Client: My target is acylphosphatase: MKQAQHFFISGRVQGVGFRWATCNRAIDLQLTGWVRNLSDGRVEVWAEGEALSLAHLAEWLKHGPSTARVEGLSESMVEAKNYKDFREIA

The starting antibody Fv is: VH: EVQLVQSGAEVKKPGESLKISCKGSGYDSDNYLTGWVRQMPGKGLEWMGLILLSKDLIEYSPSFQGQVTISADKSITTAYLQWSSLKASDTAMYYCARSPLPNGPYLWSWGQGTLVTVSS VL: DIVMTQTPLSSPVTLGQPASISCRSSQSLLRRFYGHSLSWLQQRPGQPPRLLIYEASNRASGVPDRFSGSGAGTDFTLKISRVEAEDVGVYYCMQTRVGSYTFGGGTKVEIK

The two are predicted to dock like this:
């Protein structure tokens, strides 16, 4: 069953390869959606796919790439928008 | 280090119920999926399904859907495998195994196994 | 489901000689960025399985370097460069690319 989740990641998460690493992880988990930087310094992620894949992504986002320092993660269930790929967006 | 300890061997008759357990220690169970694997006497390994306690997520292999129940008690870091009515063909060794979520899935830790014997 | 086919079923090997075990999947196990979703397990007689190789080629902690994994896509190989007495047992490949995980049928390694 396809699900969708929406995440906000806070901490030292911009300028550290976070978005690129998130895309790679999401693609390998067969998830679609997007990742972007927010003007307040957070990273925002929208991911759609299998529940187990979303759980793996959520756990990975608590840490991010080794160059990041994640201080917080919020997540919520959302309605899928049926994105076709996973990419960085502006 | 995650250590998995399973409940002891069981000798049962057809039609009886059974619930076997797999208790983890050494790491927060919220960060692991726990899988169940059957090995019939003299046969190979068969994936039965998994549970992820932190998300109340349970997935079964198609061959085992409706045949067993996978459950857990997060407060004591224990996963369960349960039959409502055993058959002689359920005679097997049953293993639990765990895979860490962020870097998996691969089955890093295995329990010692629970031998279930079902005979008249 | 992804079908995993192992050959040979049995591999009798002279002590100190190499062994090679093949595993073929019905679908590609390639991940674009994080290696292949293929593990190798060892089950010694009377013991639970243990992880030998993850992501097709990475040795798990405590696994001797005489064990090596290779392959890509749908074709994978486990090699033991010099078989020792403690290597007797059954070896399984396992795919974790798709949520209903599957094992190969197993390969018994024994000393002849």
């Amino acid at each position: 069953m396809k699900q969708a989740q929406h995440f906000f990641i806070s901490g030292r998460v911009q300028g550290v390869g976070f978005r690129w690493a998130t895309c790679n992880r999401a693609i390998d988990l067969q998830l679609t959606g997007w990742v972007r930087n927010l003007s307040d310094g957070r990273v925002e992620v929208w991911a759609e796919g299998e529940a187990l894949s979303l759980a793996h992504l959520a756990e990975w986002l608590k840490h991010g790439p080794s160059t990041a320092r994640v201080e917080g993660l919020s997540e919520s269930m959302v309605e899928a928008k049926n994105y076709k790929d996973f990419r960085e967006i502006a | 280090e995650v250590q998995l300890v399973q409940s002891g061997a069981e000798v049962k008759k057809p039609g009886e119920s059974l619930k076997i357990s797999c208790k983890g220690s050494g790491y927060d169970s919220d960060n692991y999926l726990t899988g169940w694997v059957r090995q019939m006497p003299g046969k190979g390994l068969e994936w039965m399904g998994l549970i992820l306690l932190s998300k109340d997520l349970i997935e079964y292999s198609p061959s085992f859907q409706g045949q067993v129940t996978i459950s857990a008690d997060k407060s004591i870091t224990t996963a369960y495998l349960q039959w409502s009515s055993l058959k002689a063909s359920d005679t097997a060794m049953y293993y639990c195994a765990r895979s860490p979520l962020p870097n998996g899935p691969y089955l890093w830790s295995w329990g010692q196994g629970t031998l279930v014997t079902v005979s008249s | 489901d992804i079908v995993m086919t192992q050959t040979p079923l049995s591999s009798p090997v002279t002590l100190g000689q190499p062994a090679s075990i093949s595993c073929r999947s019905s679908q590609s196990l390639l991940r674009r960025f994080y290696g292949h979703s293929l593990s190798w397990l060892q089950q010694r007689p009377g013991q639970p399985p243990r992880l030998l190789i993850y992501e097709a080629s990475n040795r798990a902690s405590g696994v001797p370097d005489r064990f090596s994994g290779s392959g890509a896509g749908t074709d994978f190989t486990l090699k033991i460069s010099r078989v020792e007495a403690e290597d007797v047992g059954v070896y399984y490949c396992m795919q974790t690319r798709v949520g209903s995980y599957t094992f190969g049928g197993g390969t018994k390694v024994e000393i002849k």

Where do they meet?

Consultant: On a largely helical surface. The light chain (LC) sets CDR-L1 against target N24, R25 and D28, while the heavy chain (HC) covers target A51, L52, H56 and E59. Numbering is sequential along each chain, and residues without HC or LC belong to the target. All structures and outcomes here are computed, with no measurement behind them.

Client: HC L57, in CDR-H2, rests on A51 and L52. What does HC L57I do?

Consultant: Computed binding goes up, and this mutant becomes the working design. Isoleucine touches A51 but gains no partner, so the contacts don't explain the benefit.

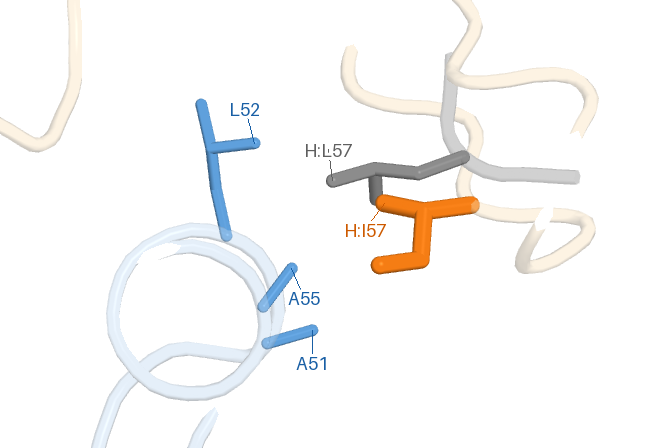
HC L57I near target A51, L52 and A55, with the old side chain gray, the new one orange and target residues blue. Throughout, dashed lines are the polar contacts of just the one model drawn; some don't hold up in repeat predictions, and the text doesn't count them.

Client: And LC S37W? That CDR-L1 serine has no consistent contact with the target.

Consultant: It is predicted to be damaging, so serine stays. The mutant has no reliable placement on the target. Perhaps the bulky indole is hard to accommodate among these neighbours.

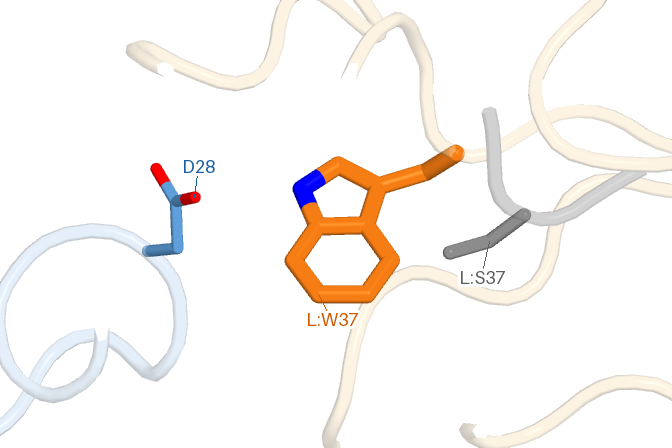
LC S37W, shown with target D28.

Client: What about LC Y34F+H36N+S37W? Of these CDR-L1 residues, only the tyrosine engages the target, touching N24 and D28 with a backbone hydrogen bond to D28.

Consultant: The modelled interaction gets stronger, and all three are carried forward. LC F34 lies against R25, D28 and L29, LC W37 meets H56, and LC N36 makes no lasting contact. HC P105 also reaches H56, LC R31 reaches L29, and LC F33 adds a backbone hydrogen bond to R25. Since tryptophan alone was damaging, one or both neighbouring mutations probably help it fit.

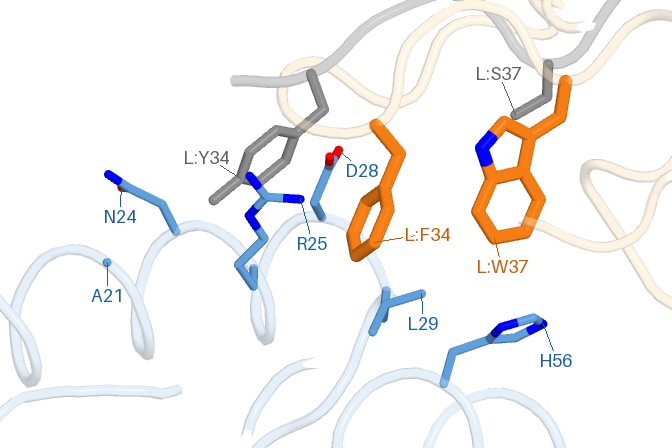
LC Y34F+S37W with target N24, R25, D28, L29 and H56.

Client: LC F33 lies across N24, R25 and D28, with backbone hydrogen bonds to the latter two. How does LC F33V fare?

Consultant: Predicted binding is greatly reduced, and phenylalanine stays. No convincing bound arrangement emerges. Valine is short and branches beside the backbone, so it may cover this helix poorly.

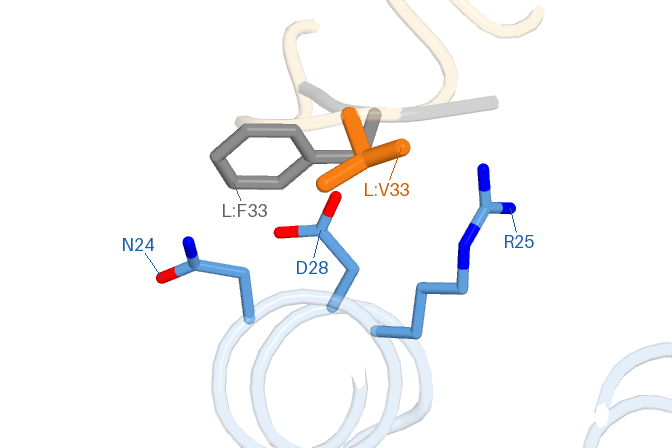
LC F33V beside target N24, R25 and D28.

Client: Take LC R31Y+F33I. It replaces that same ring along with LC R31, which touches L29 and hydrogen-bonds to the D28 backbone.

Consultant: Computed binding goes down sharply, and neither mutation is kept. The antibody's position becomes uncertain. Isoleucine may share valine's branching problem, and losing arginine's hydrogen bond may add to it, but the effects can't be separated.

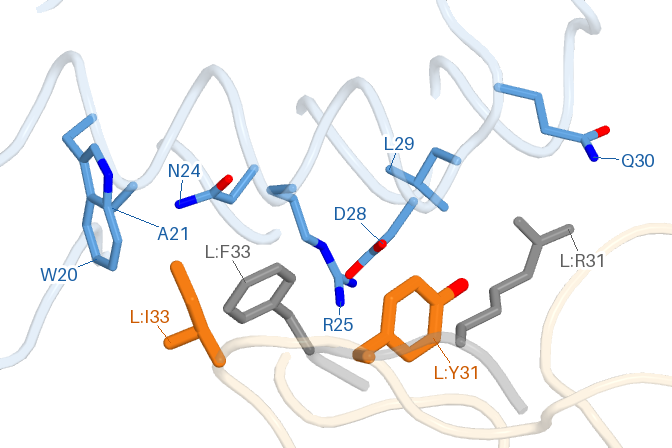
LC R31Y+F33I with target residues including N24, R25, D28 and L29.

Client: In CDR-L3, neither LC R97 nor LC G99 steadily touches the target in the working design. What comes of LC R97F+G99S?

Consultant: The pair is predicted to be advantageous and joins the working design. LC F97 finds no regular partner, and LC S99 just grazes L52. HC E59 also no longer sits close to E50. Less repulsion between those carboxylates may help, though neither mutation can take individual credit.

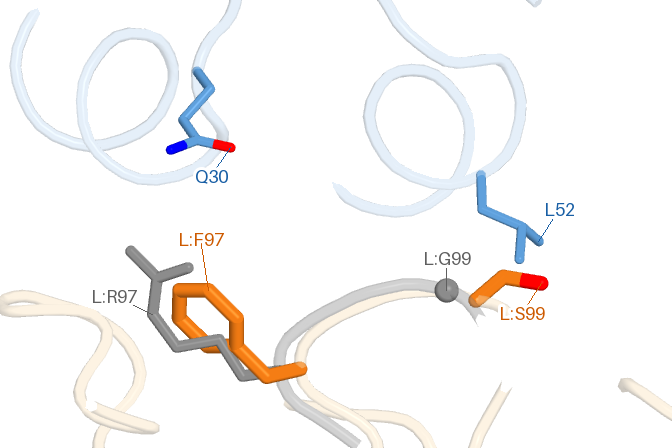
LC R97F+G99S near target Q30 and L52.

Client: How about LC F33L+F34E? LC F33 covers N24, R25 and D28, LC F34 covers R25, D28 and L29, and both form backbone hydrogen bonds there.

Consultant: The modelled interaction gets weaker, so both rings remain. Leucine keeps the same packing partners but loses the hydrogen bond to R25. Glutamate trades the ring's contacts for a salt bridge with R25. CDR-L3 gains contacts with Q30, E50 and L52, but HC P105 leaves H56 and LC R31 stops packing against D28. An exposed ion pair probably cannot repay the lost nonpolar packing.

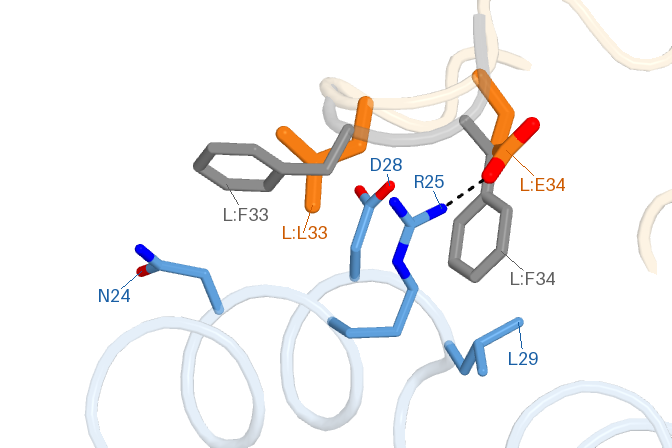
LC F33L+F34E with target N24, R25, D28 and L29.

Client: What of HC L33I + LC L30F, in CDR-H1 and CDR-L1? Neither leucine holds a target contact.

Consultant: Predicted binding is improved, and both are adopted. HC I33 and LC S99 now press on L52, while LC F30 has no stable contact. LC F33 loses its hydrogen bond to R25, and LC F34 lets go of D28. Fuller enclosure of hydrophobic L52 plausibly outweighs those losses, although either mutation could contribute.

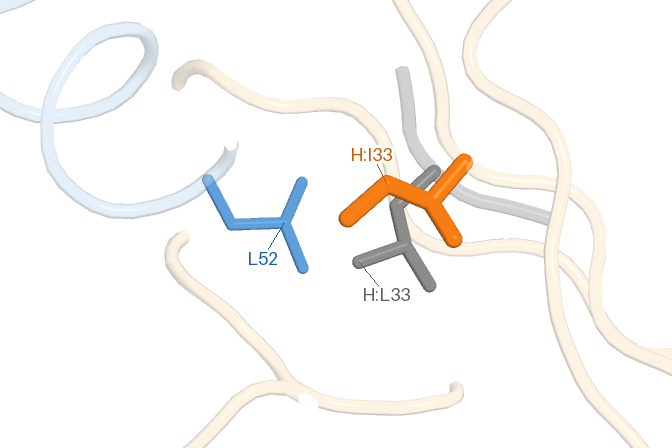
HC L33I next to target L52.

Client: LC W37 sits against H56. What happens with LC W37H?

Consultant: That is predicted to be severely damaging, so tryptophan is retained. Histidine makes no steady contact, and others disappear too: HC P105 with H56, LC F34 with R25, and LC Y101 with L52. In this version of the loop, the larger ring seems both to reach H56 and to brace its neighbours.

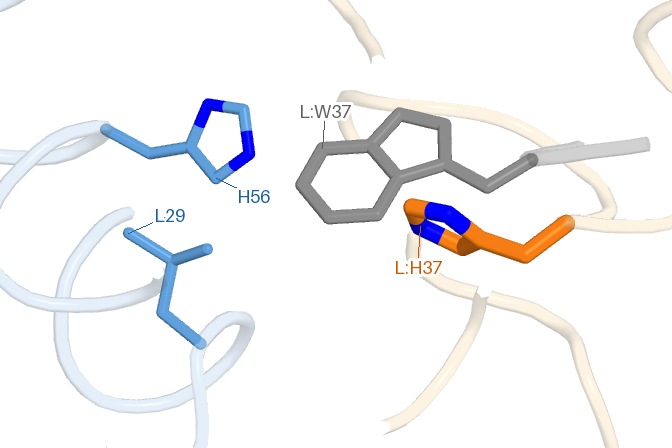
LC W37H with target L29 and H56.

Client: And HC S99A, at a CDR-H3 serine with no persistent target contact?

Consultant: Computed binding goes up, and alanine enters the working design. It has no target partner either, so contacts offer no explanation. An effect on loop shape is possible.

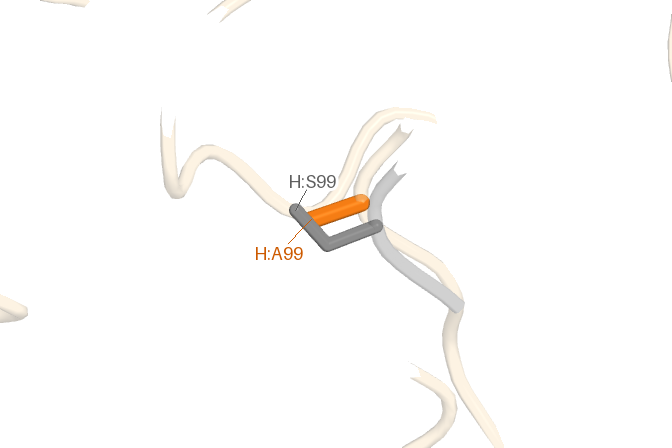
HC S99A, with no target residue near enough to draw.

Client: HC P102 in CDR-H3 leans on E59, and LC S99 on L52. What does HC P102R + LC S99R give?

Consultant: A much weaker modelled interaction, so the pair is dropped. HC R102 touches H63 and makes a backbone hydrogen bond to R25, while LC R99 keeps L52 and forms a salt bridge with E50. Hydrogen bonds also appear from HC L101 to H56 and LC R31 to Q30. However, HC P105 loses H56, LC R31 loses L29, and LC F33 loses R25. The long arginines may shift the interface, buying polar contacts at the cost of more valuable packing.

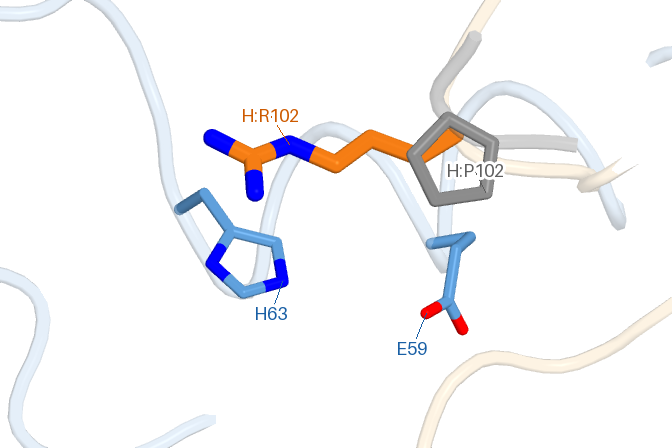
HC P102R near target E59 and H63, with the earlier binder superimposed on the mutant's pose.

Client: Consider HC L50V + LC R31N + LC S99I. HC L50, in CDR-H2, and LC S99 both touch L52. LC R31 lies along D28 and L29, hydrogen-bonding to the D28 backbone.

Consultant: Predicted binding is heavily reduced, and the working design stands. There is no dependable complex to inspect. Asparagine may lack arginine's reach, or the branched replacements may fit poorly around L52.

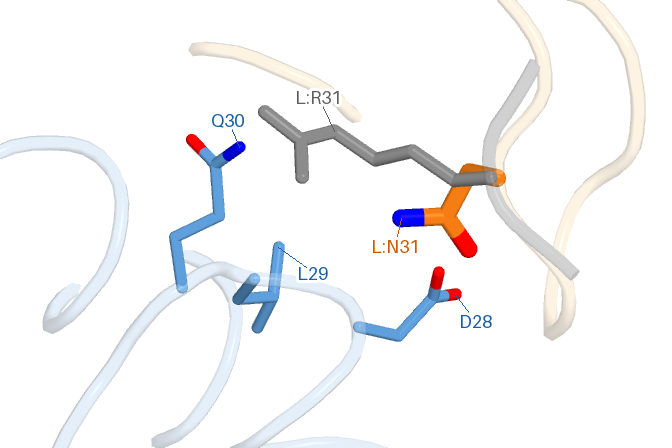
LC R31N near target D28, L29 and Q30, with the mutant superimposed on the earlier design's pose.

Client: And HC I33L + LC R31F + LC Y101K? That changes the same arginine and two residues touching L52, the tyrosine being in CDR-L3.

Consultant: Computed binding goes down steeply, so none is carried forward. This mutant also lacks a well-defined binding mode. Phenylalanine's side chain cannot donate a hydrogen bond, and lysine would put charge beside L52. Either could hurt, as could undoing the HC isoleucine.

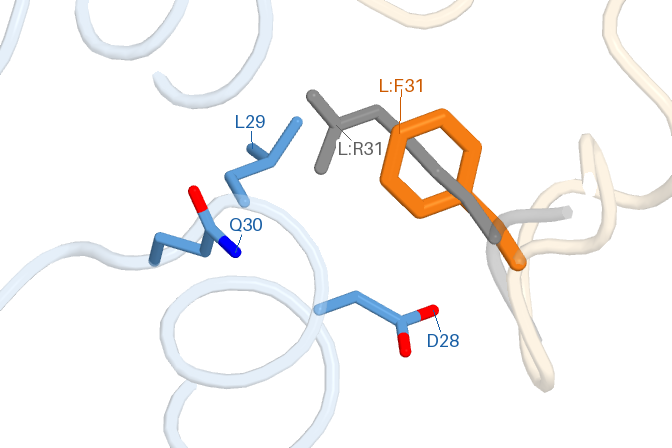
LC R31F with target D28, L29 and Q30.

Client: LC R32, in CDR-L1, makes a backbone hydrogen bond to D28. What about LC R32K?

Consultant: It is predicted to be tolerated, with about the same result, and the working design keeps arginine. Lysine preserves the bond and the positive charge, which probably explains why little changes.

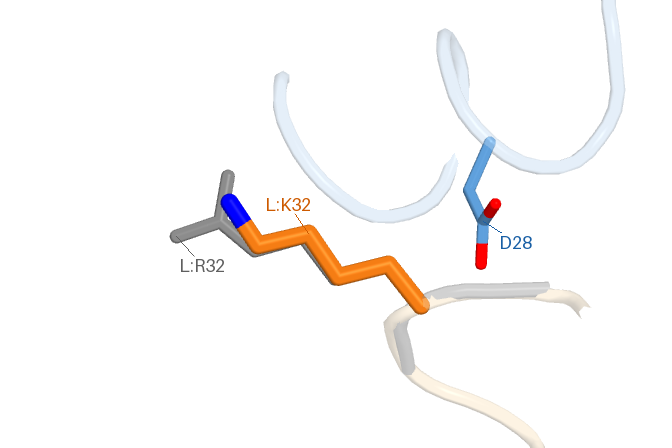
LC R32K beside target D28.

Client: What does HC P102S do, replacing the proline that rests on E59?

Consultant: The modelled interaction gets weaker, and proline stays. Serine only brushes E59, although HC L101 gains a backbone hydrogen bond to H56. As in the arginine mutant, proline's packing or its restraint on the loop may be missed.

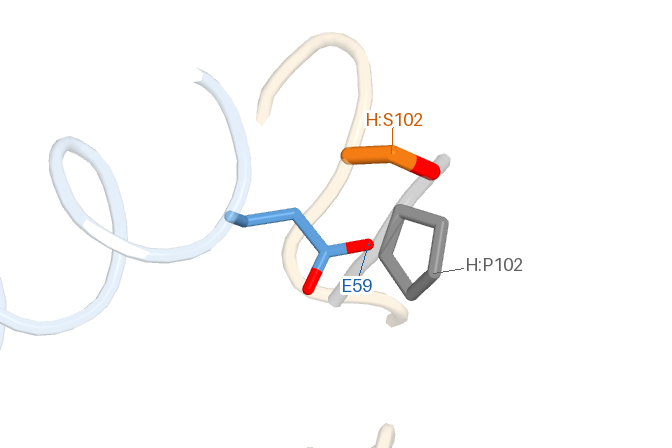
HC P102S beside target E59.

Client: Which design comes out best overall?

Consultant: The one carrying HC L33I+L57I+S99A and LC L30F+Y34F+H36N+S37W+R97F+G99S. Its predicted binding is greatly improved over the start, and its interface is modelled with confidence: VH: EVQLVQSGAEVKKPGESLKISCKGSGYDSDNYITGWVRQMPGKGLEWMGLILLSKDIIEYSPSFQGQVTISADKSITTAYLQWSSLKASDTAMYYCARAPLPNGPYLWSWGQGTLVTVSS VL: DIVMTQTPLSSPVTLGQPASISCRSSQSLFRRFFGNWLSWLQQRPGQPPRLLIYEASNRASGVPDRFSGSGAGTDFTLKISRVEAEDVGVYYCMQTFVSSYTFGGGTKVEIK

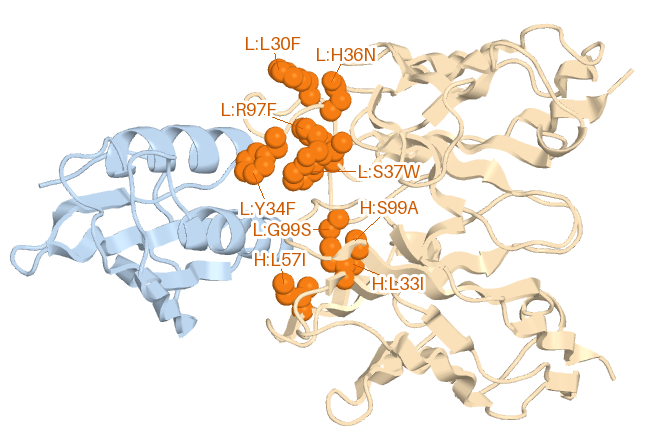
The final complex, with the target pale blue, the binder pale orange and side chains that differ from the start as orange spheres.

Client: So what does this target want from a binder?

Consultant: The predictions favor a snug, mostly nonpolar surround for L52, built from HC I33, HC L50, HC I57, LC Y101 and the small LC S99. Along the helix from N24 to L29, they favor aromatic LC F33 and LC F34, with CDR-L1 backbone hydrogen bonds to D28. LC R31 looks worth keeping, though it was never replaced alone, whereas LC R32 can be lysine.

Near H56 and E59, they favor HC L101, the prolines HC P102 and HC P105, and a large ring in LC W37, provided LC Y34F+H36N accompanies it. Polar contacts complete the modelled interface: HC K55 pairs with E75, and HC N31 hydrogen-bonds to E59.

They argue against shrinking those CDR-L1 rings, replacing HC P102, or introducing charges that win a salt bridge while giving up close packing.